# Review of a minibinder for a lipocalin-like domain-containing protein

A tryptophan, set between a proline and a glycine in a loop, was the most distinctive residue of the binding site. The target was a lipocalin-like domain-containing protein from Pseudomonadota, possibly a single domain of it, and the binder was a helical miniprotein of 90 residues.

Target sequence: MNWLRFFSDRFRKPKRLQPESLWHVAADASGFRATDQTGKTMVAPRENLAAIVIETNDSGPWGADLWWLFYGVDGQLICGFPGGATGEESVLHELQSLPGFDNVEMTKAMGCTSNATFIVWRR

Starting binder: MIEEFIEFFRKRKPRNKEEKKFDKEFFKEIFRILKELFKYISKNVKSKEEYREAAFSLLIELAENVYDPRAFERFKRRAKYFKQAYEKQQ

Structure prediction before any mutation:
Amino acid sequence: MNWLRFFSDRFRKPKRLQPESLWHVAADASGFRATDQTGKTMVAPRENLAAIVIETNDSGPWGADLWWLFYGVDGQLICGFPGGATGEESVLHELQSLPGFDNVEMTKAMGCTSNATFIVWRR
Amino acid sequence: MIEEFIEFFRKRKPRNKEEKKFDKEFFKEIFRILKELFKYISKNVKSKEEYREAAFSLLIELAENVYDPRAFERFKRRAKYFKQAYEKQQ
Repeated sequence: MNWLRFFSDRFRKPKRLQPESLWHVAADASGFRATDQTGKTMVAPRENLAAIVIETNDSGPWGADLWWLFYGVDGQLICGFPGGATGEESVLHELQSLPGFDNVEMTKAMGCTSNATFIVWRR
Repeated sequence: MIEEFIEFFRKRKPRNKEEKKFDKEFFKEIFRILKELFKYISKNVKSKEEYREAAFSLLIELAENVYDPRAFERFKRRAKYFKQAYEKQQ
């Protein structure tokens, strides 16, 4: 295996997009939205939002092993995106500014490599 | 706790000459990230076994999959957001 090739590819070639980074996500005062790699958009208006959940699975490191899930007041999943989506950092900033956002649960989720569910916010 | 993780990587044997050449550069960056992570854990969370297990699980997964750039980027992202969330617990 050529170790210089792994690093050289990251510095000399355009960065390869991981499948997760083909997703685009955004947040503002009105809510959250996610657009998947096919261009389909899901919207979670803040007024409809009842819970935010992180789900981890054991597909890592080669699979999408962490998902942000947004559940509505009717208990239905209304929006979701994988960790690594383009725009994730700014969405995380908005999430962590929500009153009652649970950074303890988020910390646990970020270190988890098995199948698990972490409720990080409830209305 | 950081010494335990450093000893884990010291026991990893490169499978060929290319892996050996790479270890210095790659693990130097990995160890920098891990030192930051464990510095925050040690300073703010004494005897929180779950945080130590989580960090160790990430280390093992990375060490087993060092040749995949996607695994490395996922590890860096996980460690970054772990640190952010942990700091906001204060």

All structures and binding outcomes here were computed, and experiments might tell a different story.

In the starting model, the binder's fourth helix supplied most of the interface. It ran from the target loop bearing P61, W62 and D65 to the target helices bearing E88, L92, T107 and M110. Each mutant was made from the working design, the best one up to that point, and compared with it.

1. E61->L + R74->K altered the third and fourth helices. Binder E61 had rested on target T113, near the like-charged D65, while R74 had paired with target E20 and hydrogen-bonded to the backbone of P61 and G63. Predicted binding was stronger, and this mutant became the working design. In a shifted pose, K74 kept those partners and added a salt bridge to target D65, while L61 only grazed T113. Better charge matching around D65 probably helped, through either replacement or both.

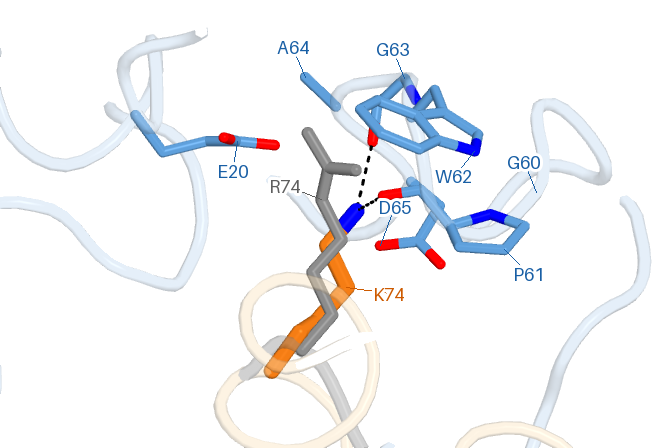
R74->K, with the old side chain gray, the new one orange, and target residues including E20, P61 and D65 blue. In every panel, a dashed line is a polar contact in that particular model; the text follows the consensus of the predictions, so the two can differ.

2. K21->M + R78->D changed a second-helix lysine with no lasting target contact and an arginine that had paired with target D65, lain against L66 and M110, and hydrogen-bonded to the target backbone. The calculation disfavored the mutant, and no reliable complex emerged. Aspartate would put negative charge near D65 and could not donate hydrogen bonds to backbone carbonyls, making it the likelier cause.

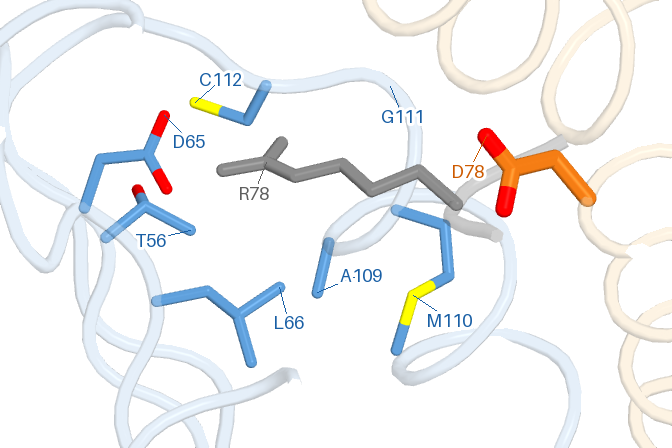
R78->D laid onto the earlier pose, near target D65, L66, M110 and C112.

3. In D23->Y + E50->A + L61->Q, binder D23 had lacked a steady partner, E50 had formed a salt bridge with target K108, and L61 had brushed target T113. Predicted binding was essentially unchanged, and the replacements were not kept. A50 still touched K108, Q61 settled against T113, and binder Y81 gained a hydrogen bond to target E88. The salt bridge appeared dispensable, although gains elsewhere could have masked its loss.

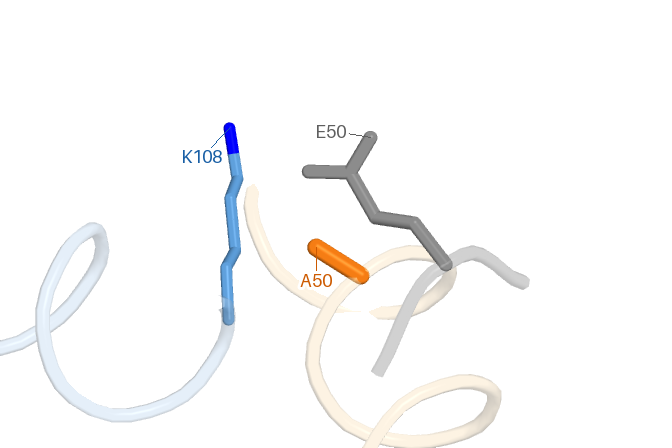
E50->A beside target K108.

4. K74->F + Y86->Q replaced the lysine linking target E20, D65 and the loop backbone, along with a fourth-helix tyrosine that had contacted target T107. This mutant was expected to be a much weaker binder. It could not be placed on the target with confidence. Phenylalanine offered neither the charge nor the hydrogen bonds of lysine, a plausible explanation, though losing the ring at binder position 86 may also have mattered.

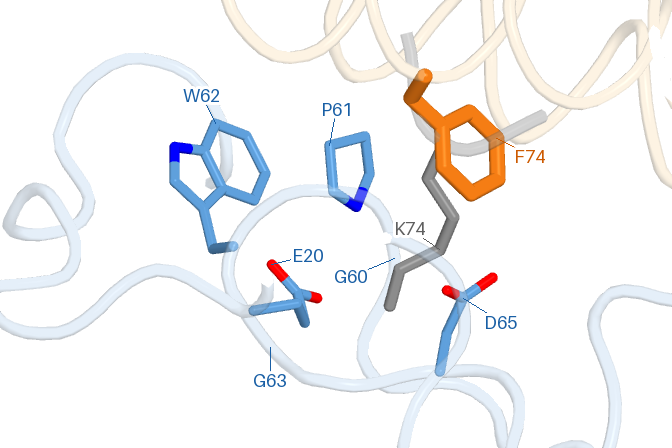
K74->F with target E20, P61, G63 and D65.

5. Y67->Q + Y81->D removed two binder tyrosines. Y67 lay in a loop without steady target contact, whereas Y81 had nestled against target E88, L92 and M110. The calculation strongly disfavored the pair and left the binding mode uncertain. Aspartate at position 81 would give up nonpolar packing and bring a like charge toward E88, which probably contributed to the loss.

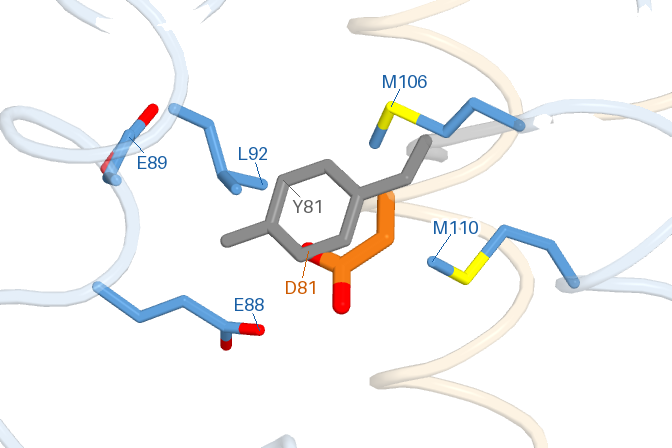
Y81->D with target E88, E89, L92, M106 and M110.

6. K28->Q + K88->R exchanged a second-helix lysine that had no regular partner and a fourth-helix lysine that had leaned on target Q96 and N103. The mutant was favored by the calculation, and both replacements entered the working design. Binder R88 touched the same residues as before and Q28 gained none, so the contacts did not explain the improvement.

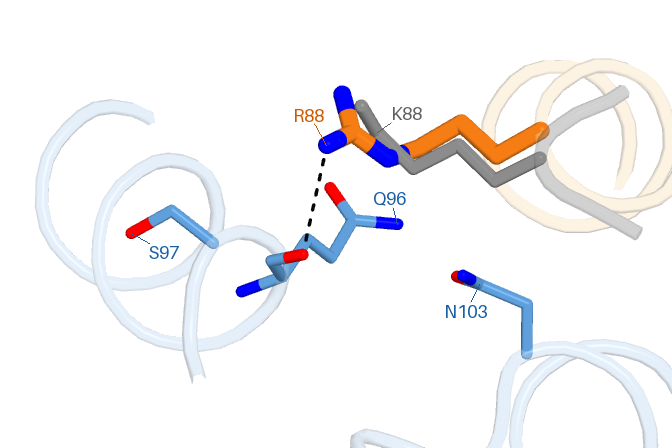
K88->R beside target Q96, S97 and N103.

7. E18->P + A71->Q involved binder E18, uninvolved in the interface, and A71, which had sat against target P61. Predicted binding was much weaker. Q71 still met P61, but the pose moved, and the binder's third helix lost contacts with target V104 and K108. Proline may have disturbed the second helix, or the longer glutamine may have crowded the target loop.

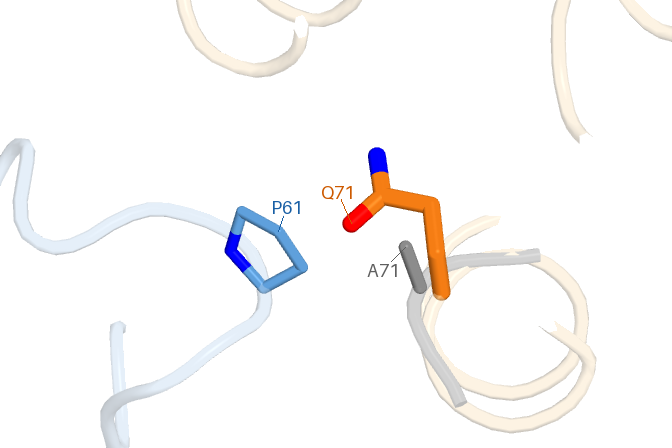
A71->Q next to target P61.

8. F26->Y + R70->W + R78->Y changed three interface positions. Binder F26 had touched target F7, R70 had contacted target Q18 and P19, and R78 had held target D65 and the backbone of M110 and C112. A much weaker binder was expected, and the model gave no dependable arrangement. Trading both arginines for neutral rings probably suited this acidic site poorly, but the individual effects could not be separated.

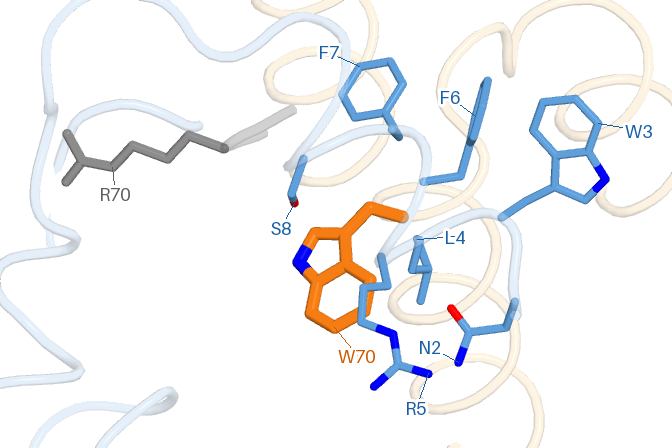
R70->W laid onto the earlier pose, with target residues N2 through S8.

9. F38->Y + Y81->F added a hydroxyl at a noncontacting second-helix position and removed one from the ring lying on target E88, L92, M106 and M110. The calculation disfavored this mutant. The pose shifted, yet F81 kept those neighbors and also reached target E89. The contacts offered no clear reason for the decline.

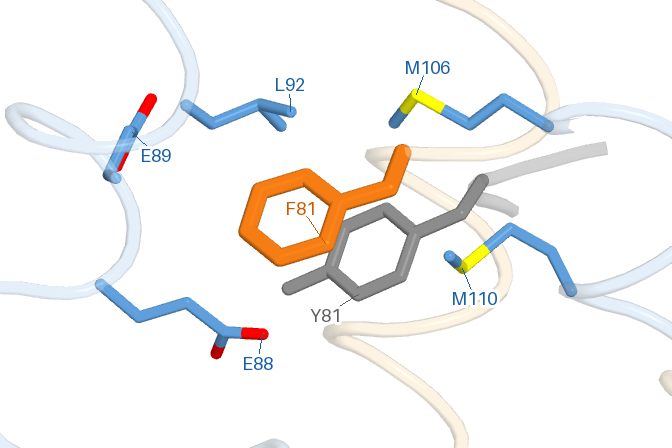
Y81->F among target E88, E89, L92, M106 and M110.

10. F8->E + R70->E put glutamates in place of a first-helix phenylalanine with no steady target partner and the arginine that had hydrogen-bonded to target Q18 and touched P19. Predicted binding was weaker. In the altered pose, E70 only skimmed target R16, L17, Q18 and W62. The lost arginine contacts may have been responsible, although a charge at position 8 could also have unsettled the binder's fold.

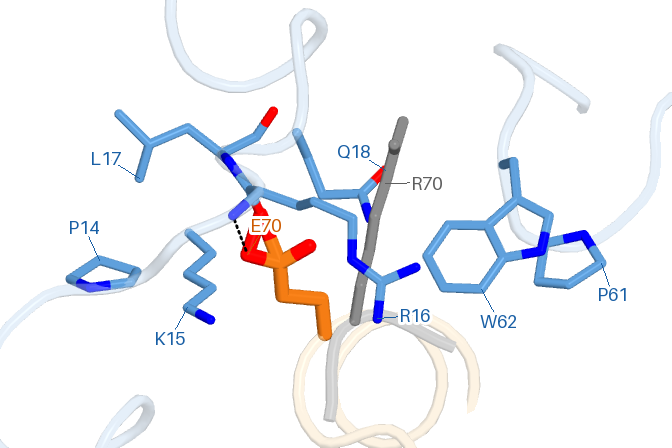
R70->E with target R16, L17, Q18 and W62.

11. E73->R + K74->R + K76->E rearranged the charged residues of the fourth helix. E73 had made no lasting contact, K74 had bridged target E20 and D65, and K76 had touched target L4. The mutant was expected to be a weaker binder. R74 kept E20 and gained target Q18, but lost D65 and the G63 backbone. R73 grazed target P14, and E76 had no partner. As in the first mutant, lysine seemed to fit the loop better, though neither comparison isolated it.

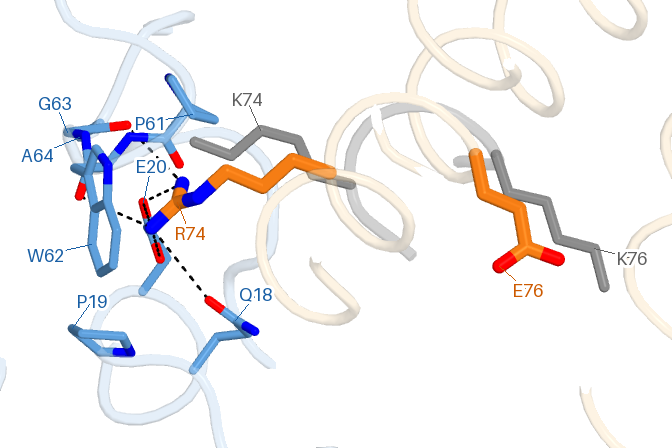
K74->R + K76->E with target Q18, E20, P61 and G63.

12. L34->F + R70->E enlarged a noncontacting second-helix residue and reversed the charge of the arginine beside target Q18 and P19. The combination was disfavored by the calculation. The binder shifted, and neither new side chain engaged the target steadily. A repeated decline with a different companion replacement pointed toward E70 as a liability.

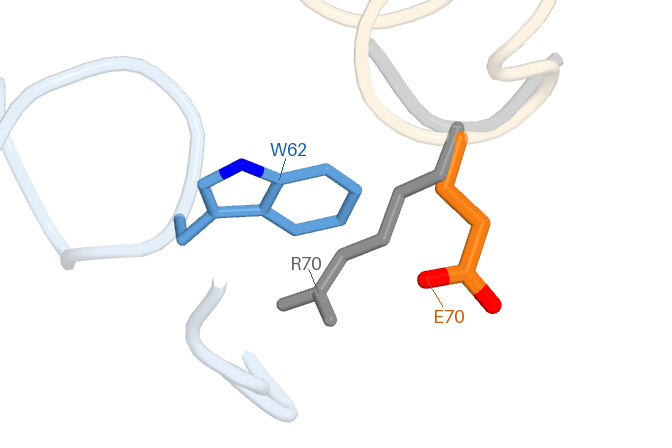
R70->E near target W62, with the old binder laid onto the new pose.

13. K20->G + S42->Q + F75->Y altered two second-helix residues without steady target contacts and a fourth-helix ring that had rested on target P61. Predicted binding was much stronger, and all three replacements were carried forward. Y75 stayed on P61, while G20 and Q42 remained unengaged. Binder Q84 gained a hydrogen bond to target E89, and the salt bridge between binder E50 and target K108 disappeared. Subtly better seating was possible, but the contacts did not account for so large a gain.

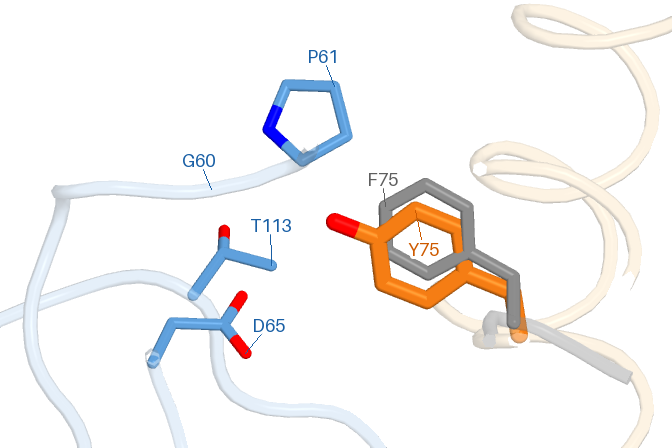
F75->Y with target G60, P61, D65 and T113.

14. R70->E + R78->H replaced one arginine that now lay against target Q18 and W62 and another that still joined target D65 to the backbone of M110 and C112. The calculation strongly disfavored the mutant, and no trustworthy pose was found. Histidine, shorter and mostly neutral, probably could not span those partners, and the glutamate may have added to the cost.

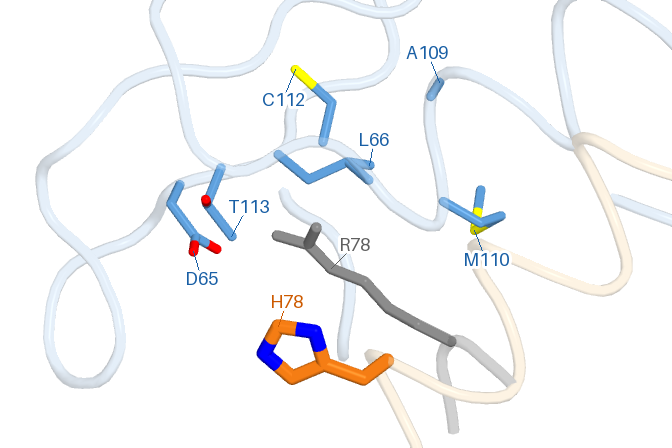
R78->H laid onto the earlier pose, near target D65, L66, M110 and C112.

15. Y81->F + F82->A trimmed neighboring binder rings. In the working design, Y81 had hydrogen-bonded to target E88 as well as covering L92 and M110, and F82 had lain on target T107. The result was expected to be a much weaker binder. F81 retained the packing without the hydrogen bond, and A82 touched M110 instead of T107. Both the missing hydroxyl and the reduced nonpolar surface could have contributed.

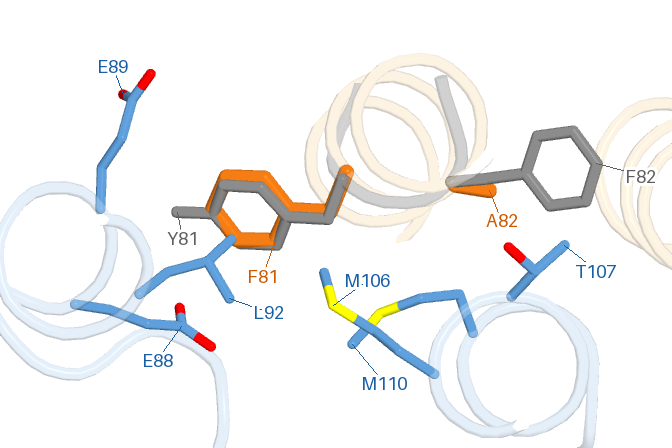
Y81->F + F82->A with target E88, L92, T107 and M110.

16. R70->E + Y81->F changed the binder residues that had hydrogen-bonded to the backbone of target W62 and to target E88, respectively. Predicted binding was much weaker. The pose moved, bringing E70 to target P19 and S21, and binder D68 also let go of W62. F81 kept its packing but lost the bond to E88. Loosening both parts of the site together was a plausible cause.

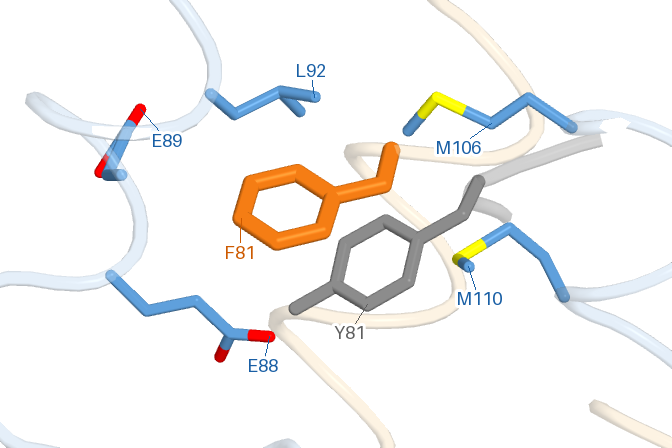
Y81->F beside target E88, E89, L92, M106 and M110.

Mutant 13 was the best design overall, with a confidently modelled interface and much stronger predicted binding than the start. It carried K20->G + K28->Q + S42->Q + E61->L + R74->K + F75->Y + K88->R.

Final binder: MIEEFIEFFRKRKPRNKEEGKFDKEFFQEIFRILKELFKYIQKNVKSKEEYREAAFSLLILLAENVYDPRAFEKYKRRAKYFKQAYERQQ

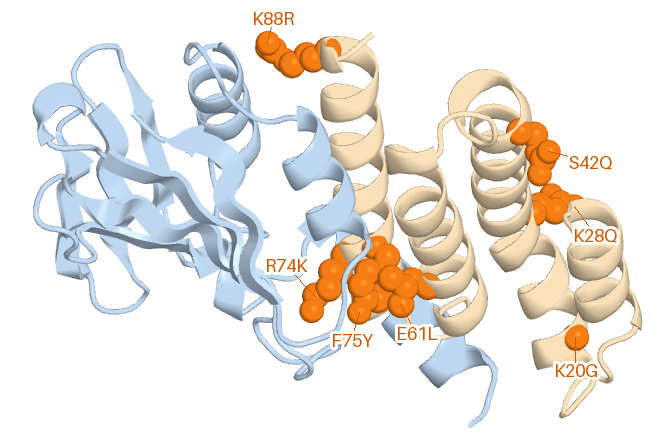
The whole final complex, with the target pale blue, the binder pale orange, and side chains that differ from the start as orange spheres.

The predictions favored a helix that offered positive charges to the target's acidic residues and backbone carbonyls, and aromatic rings to its nonpolar patches. Since every mutant combined replacements, the preference at each position remained an inference. The favored binder had lysine at 74 for target D65 and the P61 and G63 backbone, arginine at 78 to reach from D65 to the M110 and C112 backbone, and arginine at 70 beside target Q18 and W62. It had tyrosine at 81 to cover target L92 and M110 while bonding to E88, phenylalanine at 82 on target T107, and a small alanine at 71 and tyrosine at 75 against target P61. A neutral residue at binder position 61 appeared suitable, and a salt bridge to target K108 seemed optional. The calculations argued against acidic residues at binder positions 70, 78 and 81, rings in place of the basic side chains at 74 and 78, and removal of the hydroxyl at 81.